Nanobody design review: bacterial glycine cleavage system H protein

The target is a bacterial glycine cleavage system H protein.

Target sequence: MRPRWPGPRTTPSGSARCCRVPPAPSGRPASGNVRTVDTPDDLRYSSDHEWVRVEGGTARMGITDYAQDALGDVVFVQLPSAGAAVTAGSSISEVESTKSVSEIYAPVTGTVVEVNDELADQPQHLNEDPYGDGWICVIELADRGEVDRLLDAEGYRKLVDD

Starting nanobody, numbered sequentially along the chain: QVQLQESGGGLVQAGGSLRLSCAASGYTESVNYMGWYRQAPGKEREFVAAITSNGRTYYADSVKGRFTISRDNAKNTVYLQMNSLKPEDTAVYYCAAFDSSDGSKRYWGQGTQVTVSS

The predicted pose of the binder on its target:
């Protein structure tokens, strides 16, 4: 995903109580424009804000929580076609939000074997559940070594915190 | 191929209202989104509003509460009701249609000018 991202956001340092669970429903009077980005430890990441979950000989992919937050409300997802050959770093999809249009890049080389067709009608899954229901496609890996060259969660957190 | 024709633009005073229409024709059976974008002189085209074939709507923050998108599925026409217009709403308004069957291709109309005077 080639970004039109705003610059990095920082969380307030040092003094915040650690709770992400707000108290009672009367909630948050001032907007929480500052949020903690979720970066699951068991995934691999591209520098273009795609995540990868390896499942045997396949890689499931989508966009990160950082990416969906920077995009805003997603209104449209161009899905790749099942059977398509993709090359790491090439554009495979396009996402449009209320703020911007962004390309999504293949994090690995292979063949698309499954596509999340629900995103055509429910693009908000990219916002609401980027690591679950917001998956985009599954790629049958041509070169398993490409996954080893992706960032781990610590490396990705350093990328988005700069 | 999808063709889009906008209408309803014009000059209106601040606080006034306009209703834009966009009629789609051609091979429209796989169009699953229609929407509106606008471009002011010297600025990038920006999203305004969209509606899906099942009626879900989306709005840019700058127009929420003032603009309402609706669709007549039988006519493949979308409408943008623009209320409480401000000079900042002055732009060329473009209709767009999104076709899921062709890799989610986006089609554009020619645009209609909206000018909001103070």
């Amino acid at each position: 995903m080639r970004p039109r991202w705003p610059g990095p956001r920082t969380t307030p340092s040092g003094s915040a109580r650690c709770c992400r669970v707000p108290p009672a429903p009367s909630g948050r009077p001032a907007s929480g424009n500052v949020r903690t980005v979720d970066t699951p430890d068991d995934l691999r990441y591209s520098s273009d804000h795609e995540w990868v979950r390896v499942e045997g000989g396949t890689a499931r992919m989508g966009i990160t929580d950082y990416a969906q937050d920077a995009l805003g409300d997603v209104v449209f997802v161009q899905l790749p076609s099942a059977g398509a050959a993709v090359t790491a770093g090439s554009s495979i999809s396009e996402v449009e939000s209320t703020k911007s249009v962004s390309e999504i890049y293949a994090p690995v080389t292979g063949t698309v074997v499954e596509v999340n067709d629900e995103l055509a009608d429910q693009p908000q899954h990219l916002n609401e559940d980027p690591y679950g229901d917001g998956w985009i496609c599954v790629i049958e890996l041509a070169d398993r070594g490409e996954v080893d060259r992706l960032l781990d969660a610590e490396g990705y957190r350093k990328l988005v915190d700069d | 191929q999808v063709q889009l024709q906008e209408s309803g633009g014009g000059l209106v005073q601040a606080g006034g209202s306009l209703r834009l229409s966009c009629a789609a024709s051609g091979y429209t059976e796989s169009v699953n989104y229609m929407g509106w974008y606008r471009q002011a002189p010297g600025k990038e085209r920006e999203f305004v509003a969209a509606i899906t074939s099942n009626g879900r709507t989306y709005y840019a923050d700058s127009v929420k509460g003032r603009f309402t998108i609706s669709r007549d599925n039988a006519k493949n026409t979308v409408y943008l009701q623009m209320n409480s217009l401000k000079p900042e709403d002055t732009a060329v308004y473009y209709c767009a249609a999104f076709d899921s069957s062709d890799g989610s291709k986006r089609y554009w109309g020619q645009g209609t000018q909206v000018t909001v005077s103070s």

All structures and binding changes described here come from computational predictions of each variant's interface, not from measurements.

The first candidate carries R106->N in the nanobody's CDR3 and is predicted to impair binding. It trades a long, positively charged side chain for a short, neutral amide. Neither this candidate nor the starting design settles into a reliable pose on the target, so the decline cannot be traced to a contact. The starting design remains the current lead.

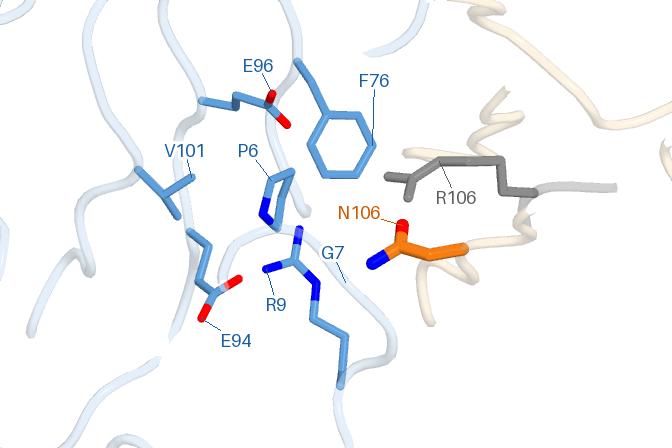
R106->N near target P6, F76, E94 and E96, with the old side chain in gray, the new one in orange and target residues in blue. These views use one predicted model apiece and draw its polar contacts as dashes; the description keeps to bonds found in a majority of the models.

With R56->Y in CDR2, predicted affinity decreases. An aromatic ring replaces the charged arginine, but the placement on the target stays uncertain and offers no structural explanation. The current lead keeps R56.

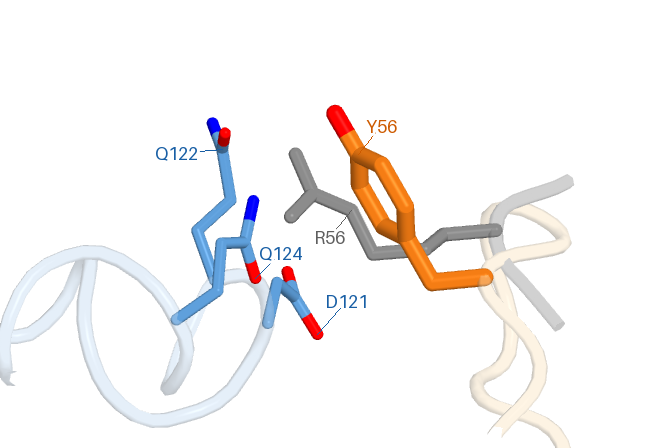
R56->Y with target D121, Q122 and Q124.

The next candidate combines R56->E with S104->T in CDR3, and predicted binding is reduced. One substitution reverses a charge and the other adds a methyl group to a small polar residue. Without a dependable pose their effects cannot be separated, and neither is kept.

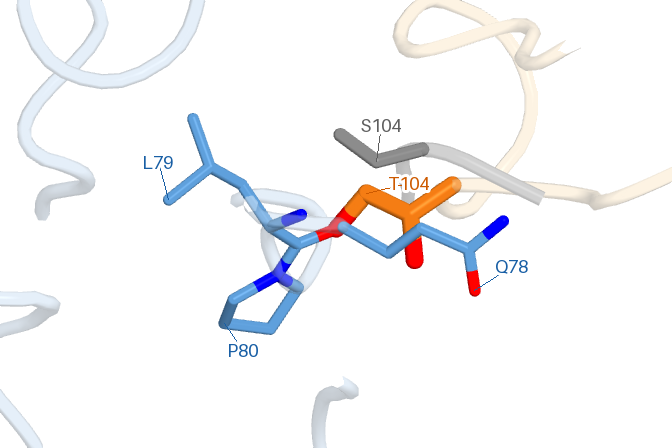
S104->T near target Q78, L79 and P80, with the old binder laid onto the new pose.

Pairing R56->Q with Y59->N, both in CDR2, is predicted to be deleterious. The loop gives up a charge and an aromatic ring for neutral amides. The binding mode is still unresolved, and the current lead is unchanged.

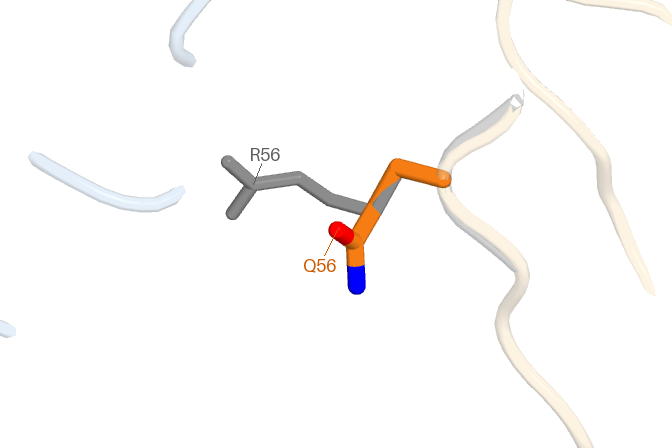
R56->Q, with the old binder laid onto the new pose and no target residue close enough to draw.

R56->T together with S104->L is predicted to impair binding. Position 56 becomes short and neutral, while position 104 becomes larger and hydrophobic. Again there are no trustworthy contacts to interpret, and both are dropped. Every candidate lacking R56 has so far fallen behind, which suggests the arginine is useful, although only the tyrosine was tested alone.

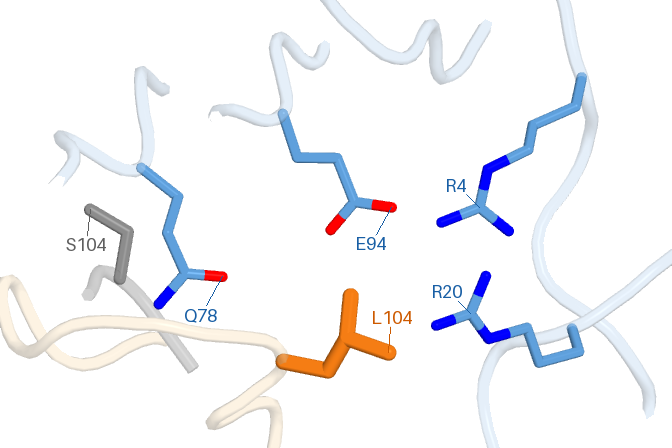
S104->L near target R4, R20, Q78 and E94, with the old binder laid onto the new pose.

For R106->Q, predicted affinity decreases. Glutamine reaches further than asparagine but is also uncharged, so the two results hint that the charge at nanobody position 106 matters. The pose is too uncertain to identify a partner for it, and the starting design stays the current lead.

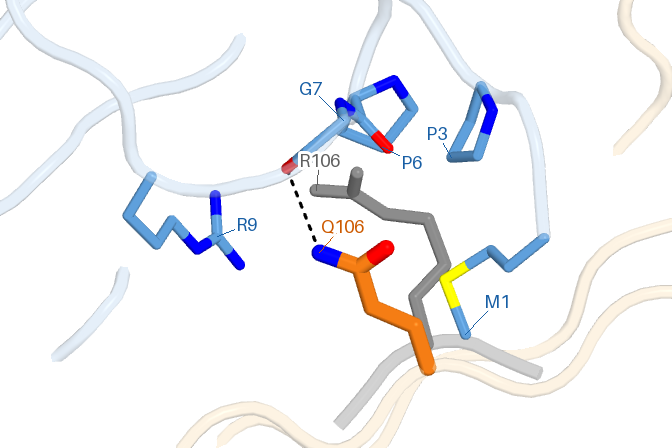
R106->Q near target P3, P6, G7 and R9, with the old binder laid onto the new pose.

The candidate with Y33->N in CDR1 and S53->R in CDR2 is predicted to improve binding greatly. A well-defined pose now appears. Nanobody N33 hydrogen bonds to the backbone of V75, in a target strand, while nanobody R53 only grazes D121, in a target helix. A compact amide suits an exposed strand backbone and may allow a closer approach than the bulky tyrosine did. The arginine may add attraction to this acidic part of the target. Neither substitution is tested alone, so the gain belongs to the pair, which becomes the current lead.

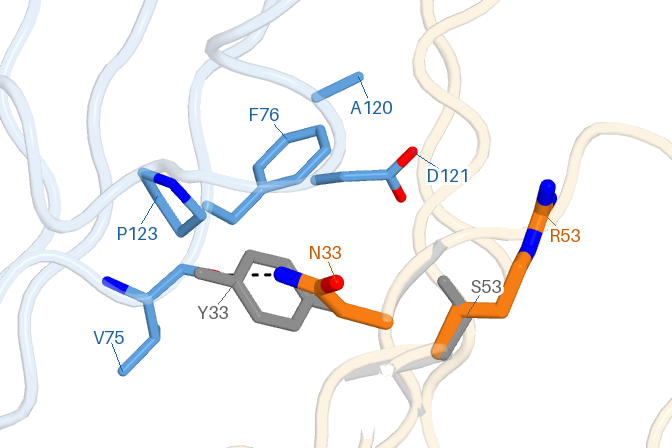
Y33->N and S53->R near target V75, F76, A120 and D121, with the old binder laid onto the new pose.

With T52->S in CDR2 and K105->S in CDR3, predicted binding is essentially unchanged. Neither original residue holds a consistent contact, and of the new serines only S105 brushes the target, at F76. The pose shifts. Nanobody N32 exchanges its packing on target A120 and its hydrogen bond to D121 for a bond to the D121 backbone. Nanobody S100 gains a hydrogen bond to target D121, and nanobody Y58 loses one to the backbone of target V74. These changes appear to offset each other, and the current lead is retained.

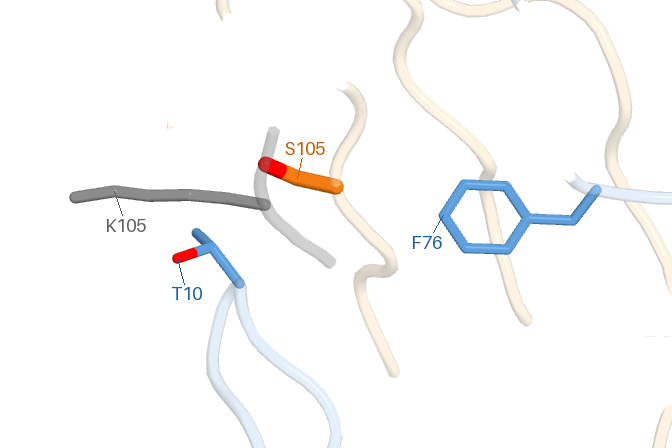
K105->S with target T10 and F76.

On its own, K105->S is predicted to be neutral. Neither lysine nor serine engages the target steadily here, which fits a position contributing little to the interface. Nanobody framework residue W108 loses its packing on target P6 and G7 at no evident cost. The current lead keeps K105.

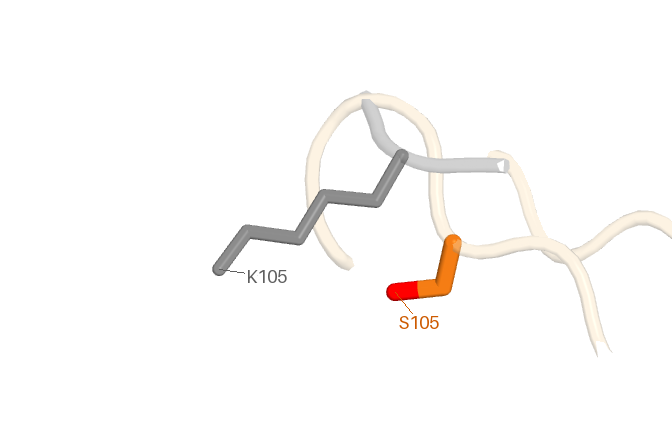
K105->S, with no target residue close enough to draw.

R106->T is predicted to impair binding severely. In the current lead, nanobody R106 lies against target P6 and F76 and forms a salt bridge with target E94. Threonine loses all of this and makes only a hydrogen bond to target R4. Arginine seems well matched to this strand surface because its long side chain can rest on an aromatic ring while delivering a positive charge to a nearby carboxylate. That reading also fits the earlier losses with asparagine and glutamine. R106 stays.

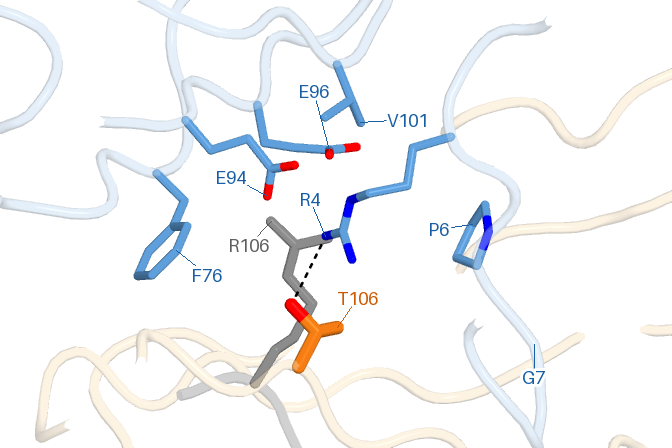
R106->T with target R4, P6, F76, E94 and E96.

When N54->D in CDR2 is combined with S104->G in CDR3, predicted affinity increases. Nanobody N54 made only glancing contact with target D121 and Q122, and D54 has no consistent partner. Nanobody S104 packed against target Q78, whereas G104 lightly skims target F76, V77, Q78 and A120. Removing the side chain may let CDR3 settle along the strand.

Elsewhere, nanobody framework residues Y37 and F47 gain packing on target W5. Nanobody N32 again trades its contacts with target A120 and D121 for a hydrogen bond to the D121 backbone, and nanobody Y58 loses its bond to the backbone of target V74. The benefit cannot be assigned to either substitution alone, and both enter the current lead.

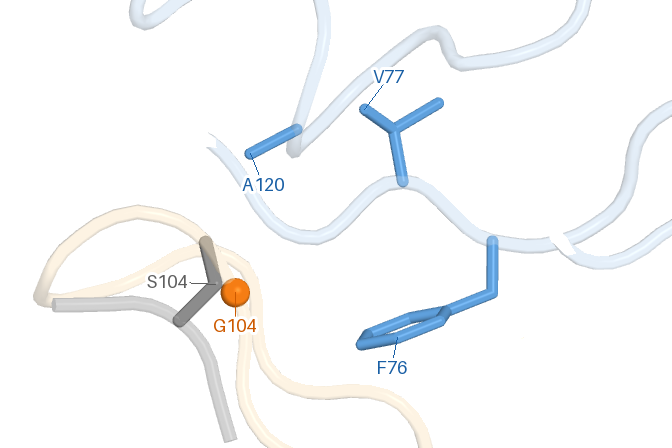
S104->G near target F76, V77 and A120, with the old binder laid onto the new pose.

The CDR3 pair G103->N and R106->Q is predicted to be deleterious. Nanobody N103 preserves the glycine's backbone-to-backbone hydrogen bond with target L79, and adds packing on that leucine and a hydrogen bond to target S81. Nanobody Q106 still rests on target F76, but the arginine's salt bridges to target E94 and E96 give way to a hydrogen bond with E96. The lost charge pairing is a plausible cause, though the asparagine may also contribute. Neither is carried forward.

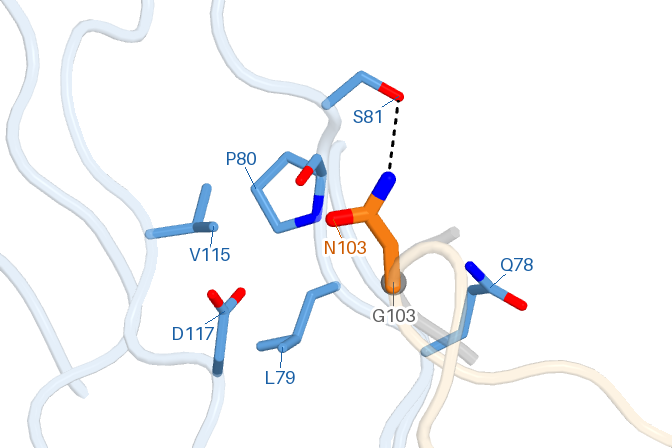
G103->N with target Q78, L79, P80 and S81.

With R56->T and G104->S, predicted binding is sharply reduced. Nanobody R56 packs against Q124 and forms a salt bridge with E128, both helical residues of the target, and the short, neutral threonine makes no lasting contact. The restored serine hydrogen bonds to the backbone of target V77, but neighboring nanobody G103 loses its backbone bond to target L79. A new hydrogen bond from nanobody S100 to target D121 does not compensate. Both the missing salt bridge and the disturbed backbone pairing could explain the drop, and the current lead keeps R56 and G104.

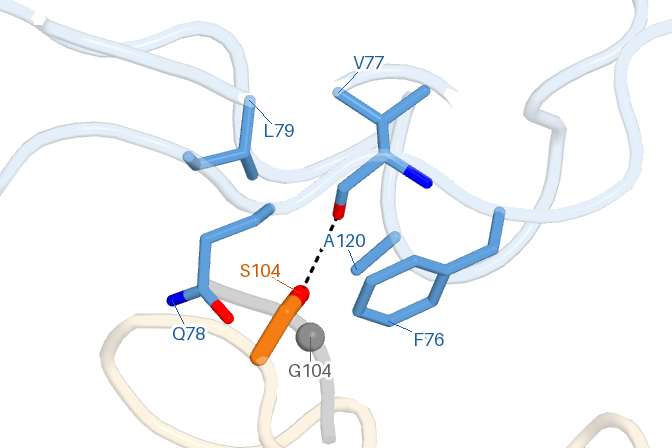
G104->S with target F76, V77, Q78, L79 and A120.

D102->G in CDR3 is predicted to be beneficial. Neither residue at this position contacts the target consistently, so the effect is probably indirect. Nanobody S100 gains a hydrogen bond to target D121, while nanobody F47 loses its packing on target W5. That S100 bond also appeared in candidates with no predicted gain, so it is an incomplete explanation. Glycine may ease the turn of the loop, and removing a negative charge may reduce repulsion from the acidic surface. This candidate becomes the current lead.

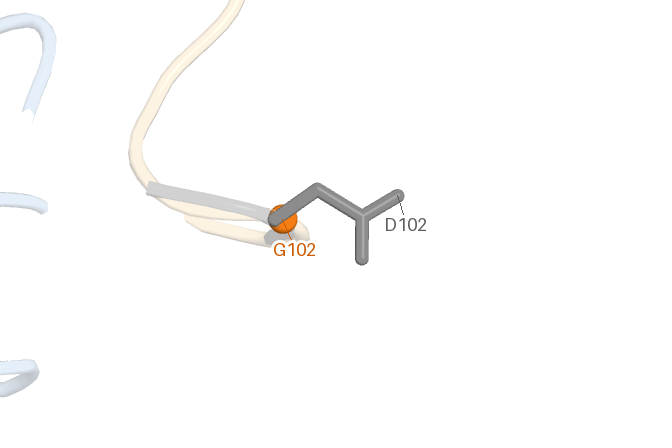
D102->G, with no target residue close enough to draw.

For G103->T, predicted affinity decreases. The backbone hydrogen bond to target L79 survives, and the threonine adds packing on target L79 and S81, so the contacts do not account for the loss. The earlier asparagine also added contacts in a candidate that fell behind. One inference is that this turn needs a backbone shape that glycine adopts most easily. The current lead keeps G103.

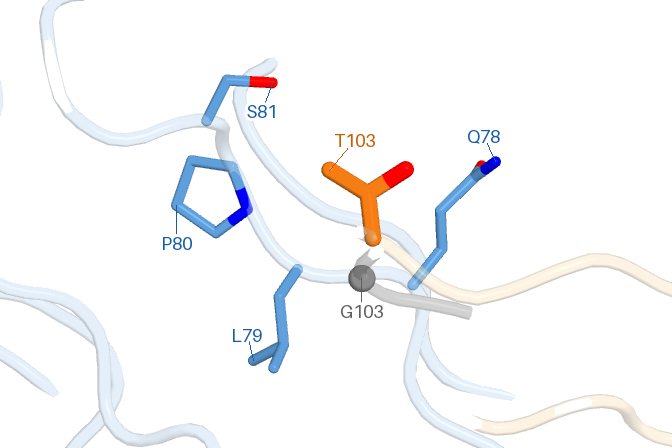
G103->T with target Q78, L79, P80 and S81.

The best design overall carries Y33->N, S53->R, N54->D, D102->G and S104->G. Its predicted binding is greatly improved over the starting design, and its interface is modelled with confidence.

Final nanobody sequence: QVQLQESGGGLVQAGGSLRLSCAASGYTESVNNMGWYRQAPGKEREFVAAITRDGRTYYADSVKGRFTISRDNAKNTVYLQMNSLKPEDTAVYYCAAFDSSGGGKRYWGQGTQVTVSS

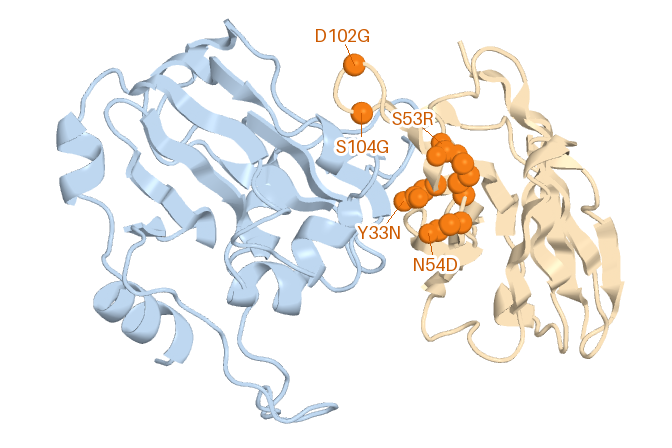
The final complex, with the target in pale blue, the nanobody in pale orange and side chains that differ from the start as orange spheres.

Against this target, the predictions favor long, positively charged side chains at two acidic sites. Nanobody R106 lies on target F76 and pairs with E94 and E96, and it has the clearest support from single substitutions. Nanobody R56 lies on target Q124 and pairs with E128. Between these sites, the modelled interface relies on compact polar residues and backbone contacts: nanobody N33 bonds to the backbone of target V75, N32 to the backbone of target D121, S100 to target D121, and G103 to the backbone of target L79.

Aromatic residues supply much of the remaining packing, with nanobody F98 on target F76, Y58 on target D73, V75 and T98, and F47 on target T98. In the framework, Y37 contacts target W5 and E96, R45 contacts target W5 and P6, and W108 rests on target P6. These positions were not substituted, so their importance is inferred from the pose alone.

The predictions favor keeping N33 and R53 together, along with D54 and a flexible run of glycines at nanobody positions 102 to 104, while positions 52 and 105 appear to tolerate serine. They argue against replacing R56 or R106, and against adding side chains to the glycine turn, even when those side chains make new contacts.